The target is a bacterial protein containing a glycoside hydrolase family 65 C-terminal domain, and the sequence used may cover just one domain. The site combines an exposed strand edge with neighbouring loop and helix residues. The binder is a 65-residue minibinder. All structures and binding effects here are computed and would need testing by experiment.

Target sequence: MAPHVGRGGWTWYTGSAGWMYRFVVESLLGLRLEGNRLRIEPCLPADWKAFTVHYRFRETVYHIVVQLIPPASSDQRLSVDGHDEAGMAVQLVDDRLEHWVKVRVQAVSP

Starting binder: GEERIPIPLKGGRVVEFIIKKKSDDEYPVKIKEYTNGEPVIEVELNRPFTPEEIAELILKALKAQ

Predicted starting complex, target first:
Amino acid sequence: MAPHVGRGGWTWYTGSAGWMYRFVVESLLGLRLEGNRLRIEPCLPADWKAFTVHYRFRETVYHIVVQLIPPASSDQRLSVDGHDEAGMAVQLVDDRLEHWVKVRVQAVSP
Amino acid sequence: GEERIPIPLKGGRVVEFIIKKKSDDEYPVKIKEYTNGEPVIEVELNRPFTPEEIAELILKALKAQ
């Protein structure tokens, strides 16, 4: 049924990586998708306080709750399903489940 | 009522601002981004926005094209 598609063409297309798919929300909320890692680095003032992002990665949904903390605080952290991560990024997997991400990140300094 | 402002982008993407007037300076906002008709991102903002702030949000979406 499906026509034969040359793998060399597919590999070249994905391997050239010159075409970055940018979400409008990425520039607004500081969400950056780098391969299968989602970096969460908003540049927002403290009066936004918090926001929630429901991010669909293939057939898996990540519910991301972001809390802005004072610029002087060093208590930045990110957890996935209650488990702290080493950095401010989520390794995305397509396990067809739902995941909860809690992020504490510094607001922009005045 | 509720106003929905779709902003079509290149590549079959659409950003939809869902804005409800609560009062003259209080507009709750939700943002949805779609690719080829399927929702990819939904954002719930935990504060209402002024009309000026909403105009700024929409301008950022237009510049992202």

The binder's fourth strand pairs, backbone to backbone, with the target's strand at Thr52, His54 and Arg56. Other binder side chains reach the target's Tyr21 to Val25 loop and its helical Leu28, Leu29 and Trp48. Each design below alters the binder and is compared with the best design so far.

## Design 1: strands and a loop

Q: Thr35 hydrogen-bonds to the target's Tyr21, Ile41 packs against its Phe23, Val25 and Tyr55, Glu42 pairs with its His54, and Arg47 grazes its Asp47 and Trp48. What follows from Thr35 to Leu, Ile41 to Val, Glu42 to Phe and Arg47 to Met?

A: The design ranks worse, and no reliable pose emerges. A lost hydrogen bond or a smaller side chain at 41 could contribute, but the four effects cannot be separated.

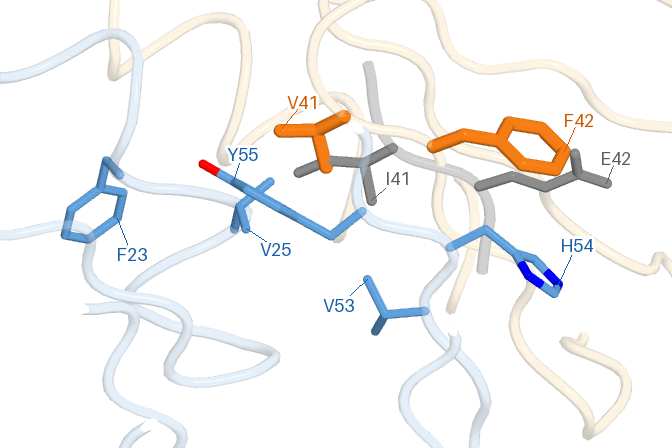
Ile41 to Val and Glu42 to Phe near the target's Phe23, Val25, His54 and Tyr55, with old side chains gray, new ones orange and target residues blue. These views use one predicted model apiece and draw its polar contacts as dashes; the discussion ignores those that don't recur across predictions.

## Design 2: position 43

Q: Val43, in the fourth strand, rests against the target's Val25, Leu29 and Val53. What does Val43 to Leu do?

A: It is predicted to destabilize the complex greatly, and the binder's placement becomes uncertain. Leucine is longer and less suited to strands than valine, so it may fit this spot poorly.

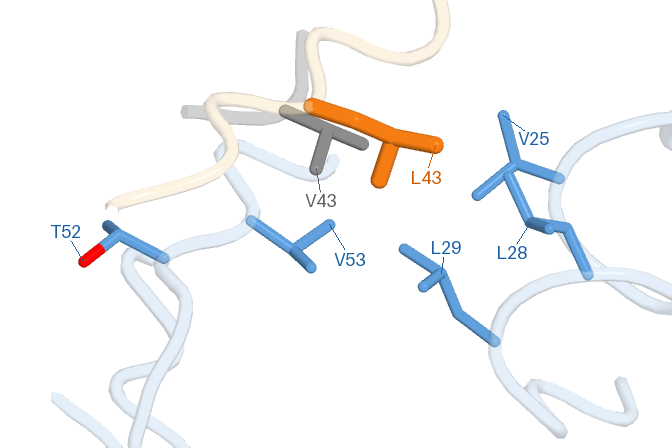
Val43 to Leu, overlaid on the earlier pose, near the target's Val25, Leu29 and Val53.

## Design 3: across the interface

Q: Arg13 and Thr35 contact the target's Tyr21, Phe49 its Trp48, and the helix residue Leu57 its Leu28. How do Arg13 to Lys, Thr35 to Arg, Phe49 to Tyr and Leu57 to Lys fare?

A: Together they rank far worse, with no dependable pose. A charged lysine against the target's nonpolar Leu28 is one plausible cause among several.

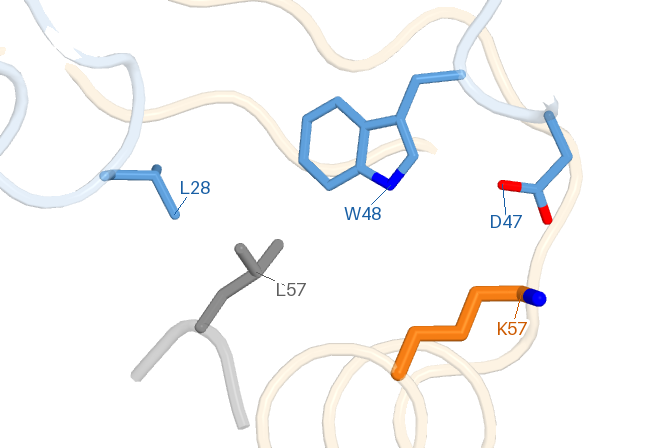
Leu57 to Lys, overlaid on the earlier pose, near the target's Leu28, Asp47 and Trp48.

## Design 4: three strands

Q: Leu9 brushes the target's Val24, and Ile31 its Val25 and Leu28. Glu33 hydrogen-bonds to the backbone of its Val24 and Val25, and Glu44 pairs with its Thr52. What about Leu9 to Arg, Ile31 to Val, Glu33 to Met and Glu44 to Lys?

A: The predicted effect is strongly negative, leaving the pose unresolved. Methionine cannot replace glutamate's hydrogen bonds, though the other substitutions may also matter.

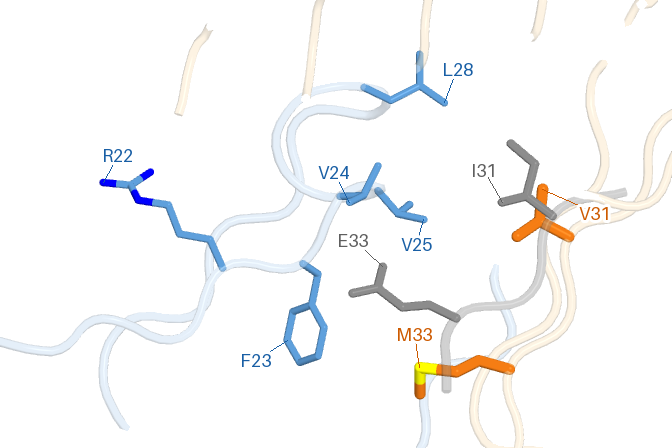
Glu33 to Met and Ile31 to Val, overlaid on the earlier pose, near the target's Phe23, Val24, Val25 and Leu28.

## Design 5: the fourth strand

Q: Glu42 lies against the target's His54, and Leu45 against its Trp48. What comes of Glu42 to Leu and Leu45 to Phe?

A: This design is predicted to bind much more tightly and becomes the best design so far. Leu42 keeps the backbone pairing and packing with His54. Phe45 reaches the target's Leu29 and Phe51 as well as Trp48, and binder Arg47 gains a salt bridge to the target's Asp47. The ring probably fills a hydrophobic patch more fully, although neither substitution is tested alone.

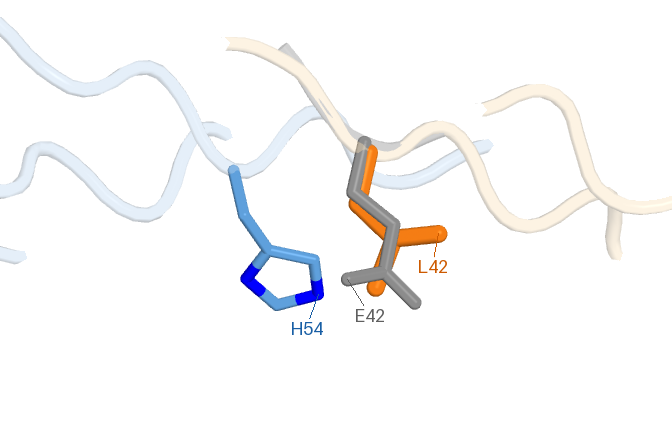
Glu42 to Leu beside the target's His54.

## Design 6: position 31

Q: Ile31, in the third strand, only skims the target's Val25 and Leu28. How does Ile31 to Met compare?

A: It is expected to hurt. Met31 packs against Leu28, but the binder's Arg47 loses its salt bridge. Perhaps branched isoleucine supports the strand better than flexible methionine.

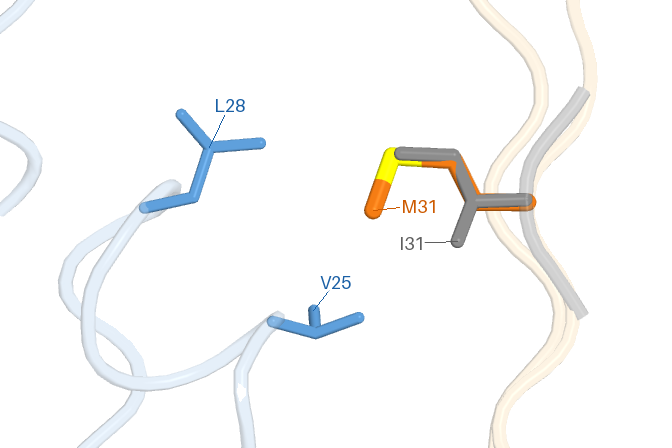
Ile31 to Met near the target's Val25 and Leu28.

## Design 7: position 38

Q: Glu38, in the fourth strand, formed a salt bridge with the target's Arg56 at the start but now hardly reaches it. What does Glu38 to Asp do?

A: Binding is predicted to be weaker. Asp38 is also marginal to Arg56, and the Arg47 salt bridge disappears. The shorter acid may reach less well, though the local contacts show little difference.

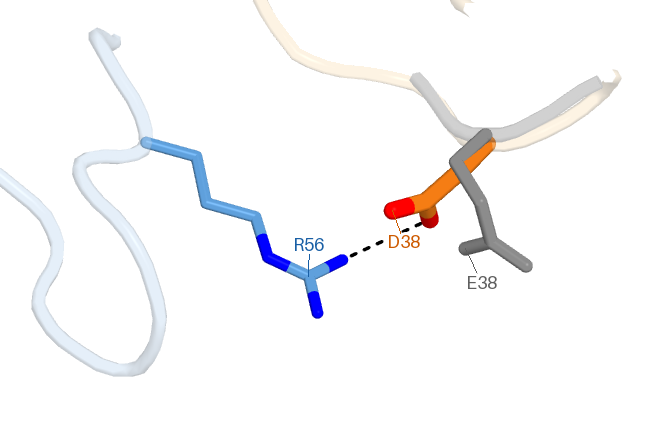
Glu38 to Asp near the target's Arg56, with the old binder overlaid on the new pose.

## Design 8: position 33

Q: Glu33, in the third strand, packs against the target's Phe23 and Val24 and hydrogen-bonds to the backbone of Val24 and Val25. What happens with Glu33 to Pro?

A: The design ranks far worse and has no convincing pose. Proline lacks the carboxylate for those bonds and probably distorts the strand too.

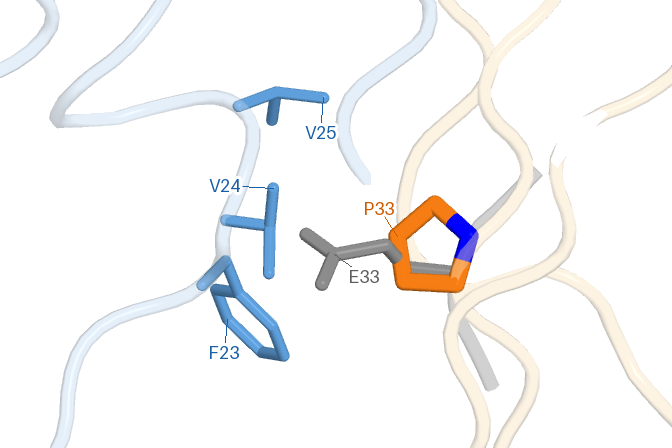
Glu33 to Pro, overlaid on the earlier pose, near the target's Phe23, Val24 and Val25.

## Design 9: position 38 again

Q: With Glu38 just brushing the target's Arg56, what is the effect of Glu38 to Ser?

A: A large destabilization of the complex is predicted. Ser38 scarcely contacts Arg56, while binder Glu33 loses its bonds to the target's backbone and binder Val40 leaves the target's Phe23. Taken with the aspartate result, this suggests that both charge and length matter, perhaps in positioning the binder.

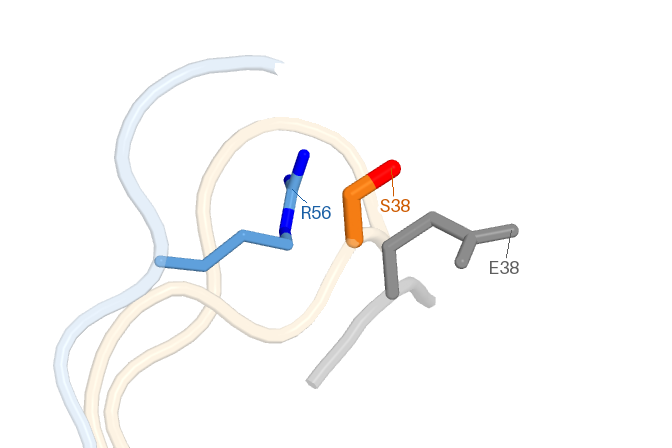
Glu38 to Ser near the target's Arg56.

## Design 10: positions 33 and 42

Q: Glu33 bonds to the target's loop backbone, and Leu42 lies on its His54. What results from Glu33 to Tyr with Leu42 to Glu, the starting residue?

A: The pair is expected to hurt badly. Glu42 keeps the His54 contacts, but Tyr33 finds no lasting partner. The pose shifts, and binder Val40 and Ile41 leave the target's Phe23. Losing Glu33's hydrogen bonds is a likely cause, though the reversal at 42 may add to it.

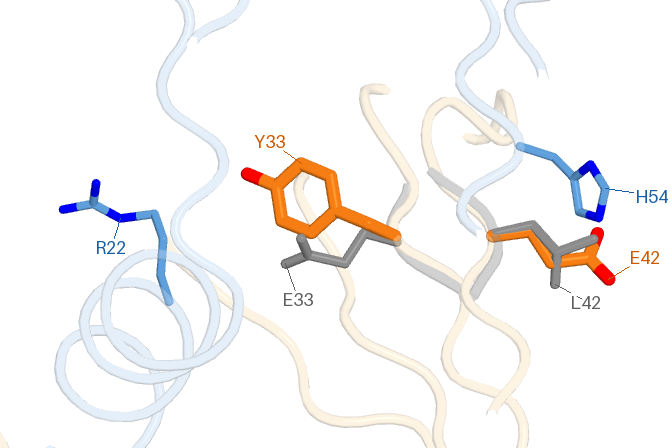
Leu42 to Glu and Glu33 to Tyr near the target's Arg22 and His54, with the old binder overlaid on the new pose.

## Design 11: position 46

Q: Asn46, in the loop after the fourth strand, packs against the target's Ala50 and shares a backbone hydrogen bond with it. How does Asn46 to Ala fare?

A: It is predicted to stabilize the complex, and Ala46 is carried forward. Both Ala50 contacts remain, while binder Arg47 now packs against the target's Asp47 and binder Arg13 against its Phe23. A small side chain may let the loop settle closer.

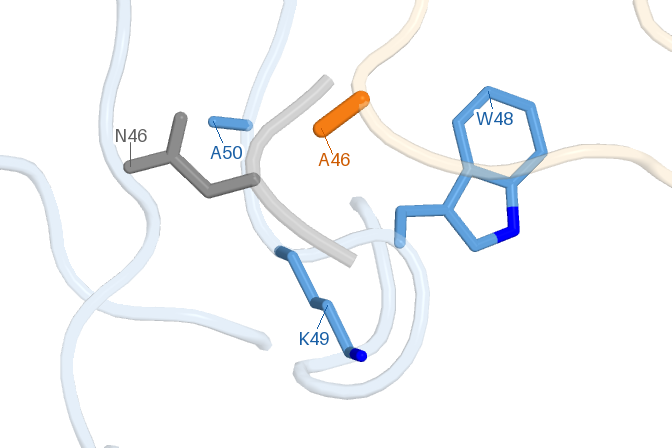
Asn46 to Ala near the target's Trp48, Lys49 and Ala50.

## Design 12: both ends of the site

Q: Leu9 touches the target's Val24, Arg13 its Tyr21 to Phe23, Glu44 its Thr52 and His54, and Phe49 its Trp48. What follows from Leu9 to Asp, Arg13 to Gln, Glu44 to Lys and Phe49 to Trp?

A: Predicted binding is much weaker, and no trustworthy pose remains. Placing an acid beside nonpolar Val24 and shortening Arg13 are both possible causes, but neither is isolated.

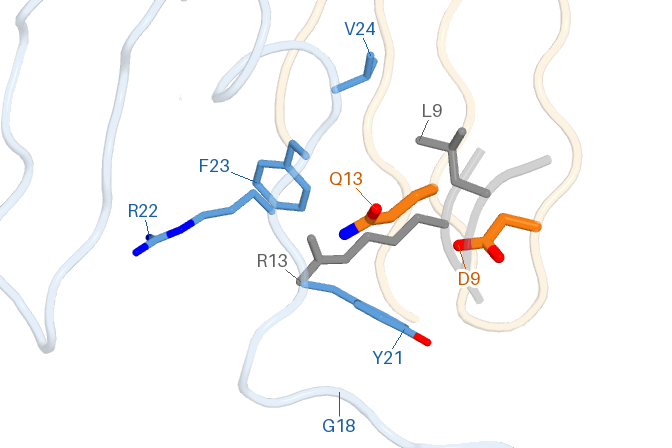
Arg13 to Gln and Leu9 to Asp, overlaid on the earlier pose, near the target's Tyr21, Arg22, Phe23 and Val24.

## Design 13: position 13

Q: Arg13, in the second strand, packs against the target's Tyr21 and Phe23 and hydrogen-bonds to its Arg22 backbone. What does Arg13 to Glu do?

A: The predicted effect is large and negative. Glu13 only grazes the target's Met20 and Arg22. The binder shifts, its Ala64 meeting Phe23 as its Glu33 and Ile41 lose that contact. Arginine probably suits this loop because it can lie along aromatic rings while donating a hydrogen bond.

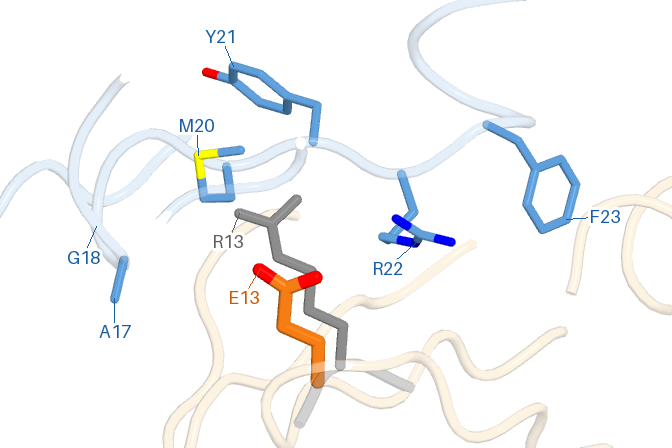
Arg13 to Glu near the target's Met20, Tyr21, Arg22 and Phe23.

## Design 14: positions 46 and 47

Q: Ala46 contacts the target's Ala50, and Arg47 makes a salt bridge and a hydrogen bond with its Asp47. What about Ala46 to Glu and Arg47 to Phe?

A: They rank far worse. Glu46 keeps the Ala50 contacts, and Phe47 packs against the target's Trp48 instead of Asp47. Binder Glu53 no longer sits near the like-charged Asp47, but that relief seems too small to offset swapping a positive partner for another nearby acid.

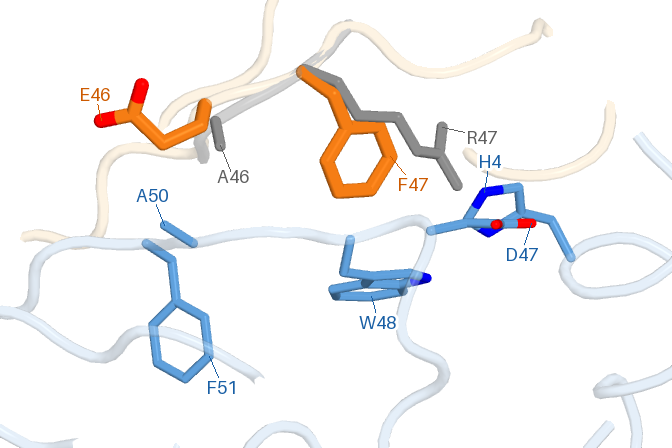
Arg47 to Phe and Ala46 to Glu near the target's Asp47, Trp48 and Ala50, with the old binder overlaid on the new pose.

## Design 15: two glutamates

Q: Glu38 now has a salt bridge to the target's Arg56, and Glu44 hydrogen-bonds to its His54 while pairing with Thr52. How do Glu38 to Ala and Glu44 to Val fare?

A: The design is predicted to bind far more weakly. Backbone pairing with Thr52 survives, but both side-chain bonds go, and the shifted pose takes binder Arg13 off the target's Tyr21 and Phe23. The earlier results at 38 make that substitution the likelier cause.

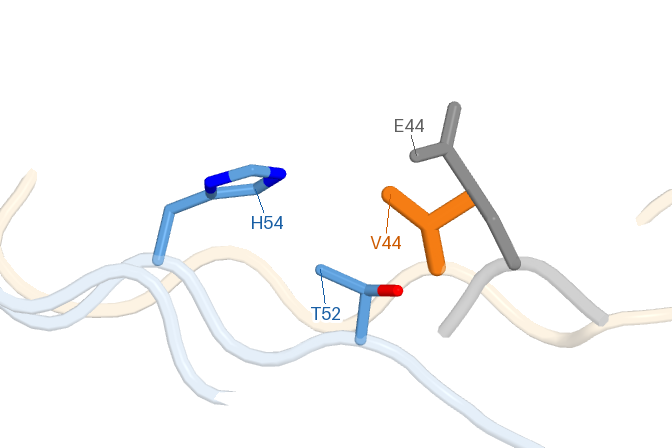
Glu44 to Val near the target's Thr52 and His54.

## Design 16: position 39

Q: The backbone of Pro39, in the fourth strand, hydrogen-bonds to the target's Arg56. What comes of Pro39 to Leu?

A: The ranking is essentially unchanged, so it is not adopted. Leu39 hardly meets Arg56, and binder Arg13 and Glu33 lose some contact with the target's loop. The contacts do not explain why these losses are tolerated.

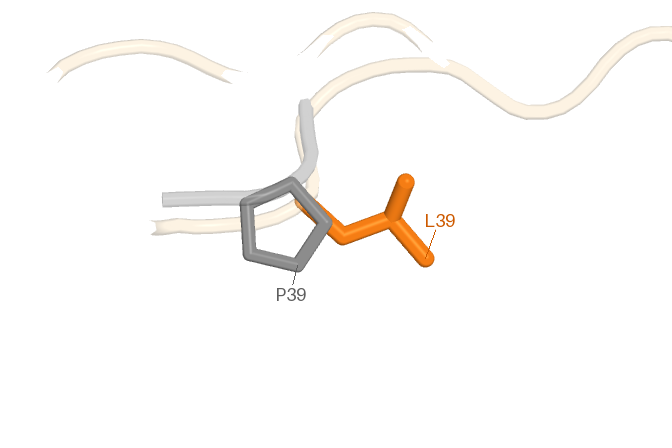
Pro39 to Leu, with no target residue close enough to draw.

## Design 17: strands and helix

Q: Thr35 now grazes the target's Phe23, and Pro39 bonds to its Arg56. In the binder's helix, Leu57 packs against the target's Leu28 and Trp48, and Ala61 skims its Val24. What results from Thr35 to Phe, Pro39 to Leu, Leu57 to Met and Ala61 to Ile?

A: The set is expected to help, and all four are kept. Phe35 packs against the target's Tyr21 and Ile61 against Val24, while Met57 keeps leucine's partners and Leu39 stays peripheral. The pose shifts, and binder Val43 leaves the target's Val25 and Val53. Pro39 to Leu is neutral alone, so added hydrophobic packing at 35 and 61 is a plausible, unproven explanation.

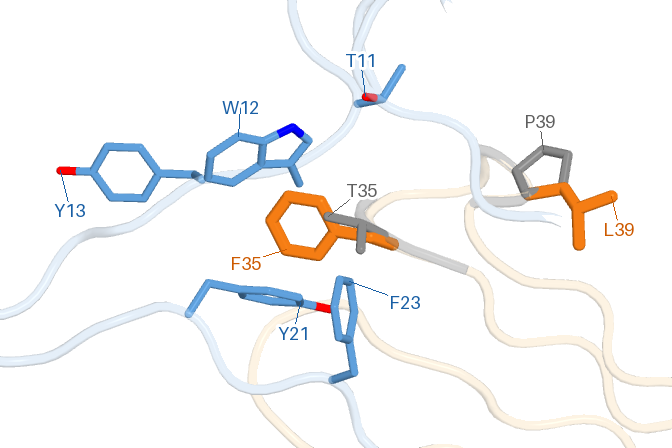
Thr35 to Phe and Pro39 to Leu, with the target's Trp12, Tyr13, Tyr21 and Phe23.

## Design 18: positions 42 and 44

Q: Leu42 packs against the target's His54, and Glu44 hydrogen-bonds to it. What do Leu42 to Phe and Glu44 to Ile do?

A: Predicted binding stays about level, and neither is kept. Backbone pairing persists and Phe42 lies on His54, but Ile44 lacks the side-chain bond. The pose shifts, trading contacts around the target's Val24, Val25 and Val53, and the gains and losses may cancel.

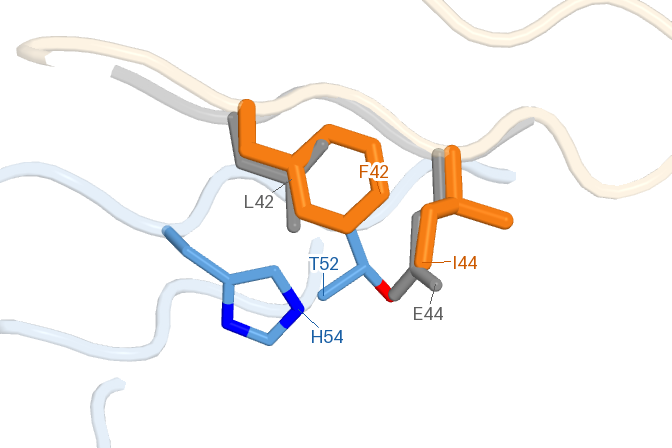
Leu42 to Phe and Glu44 to Ile beside the target's Thr52 and His54.

## Design 19: position 15

Q: Val15, in the second strand, rests on the target's Val24. How does Val15 to Ile compare?

A: The predicted effect is neutral, so valine stays. Ile15 keeps the contact, and binder Ile61 also reaches the target's Leu28. Either branched side chain seems to suit this spot.

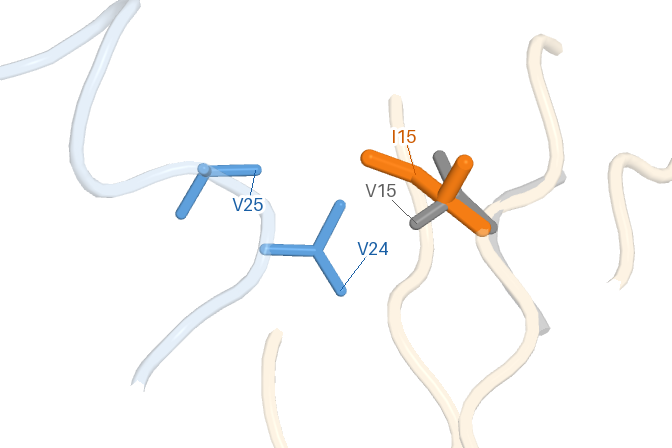
Val15 to Ile near the target's Val24 and Val25.

## What the target wants

The best overall is design 17, which ranks far better than the start and has a confidently predicted interface. It carries Phe35, Leu39, Leu42, Phe45, Ala46, Met57 and Ile61.

Final binder: GEERIPIPLKGGRVVEFIIKKKSDDEYPVKIKEYFNGELVILVEFARPFTPEEIAEMILKILKAQ

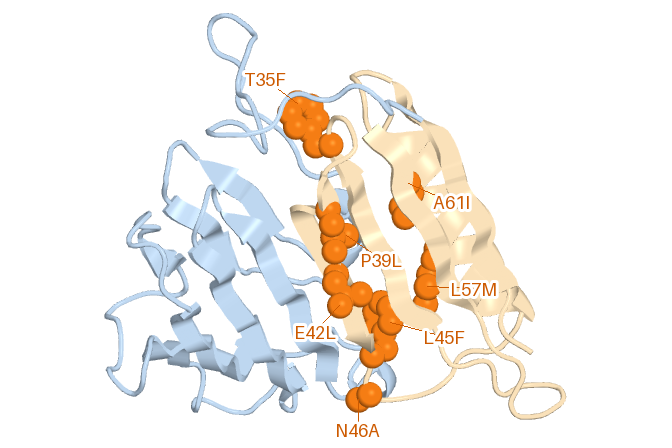
The final complex, with the target pale blue, the binder pale orange and side chains that differ from the start as orange spheres.

The predictions favor a binder whose residues 40 to 46 pair with the target's backbone from Arg56 to Ala50. Along this stretch they favor branched Ile41 and Val43 against the target's nonpolar residues, a hydrophobic side chain at 42 over its His54, a ring at 45 against its Leu29, Trp48 and Phe51, and small Ala46. Hydrophobic residues at 9, 15, 35, 49, 57 and 61 cover the target's Tyr21, Val24, Leu28 and Trp48. Support for most of these choices comes from combined substitutions.

The favored polar residues are Arg13 and Glu33 for the target's loop backbone, Arg47 for its Asp47, and Glu38, despite only intermittent contact with its Arg56. The predictions argue against reversing the charge at 13, proline at 33, shortening Glu38, leucine at 43 and methionine at 31. Less certainly, they also disfavor other replacements for Glu33 and charged side chains facing the target's Val24 or Leu28.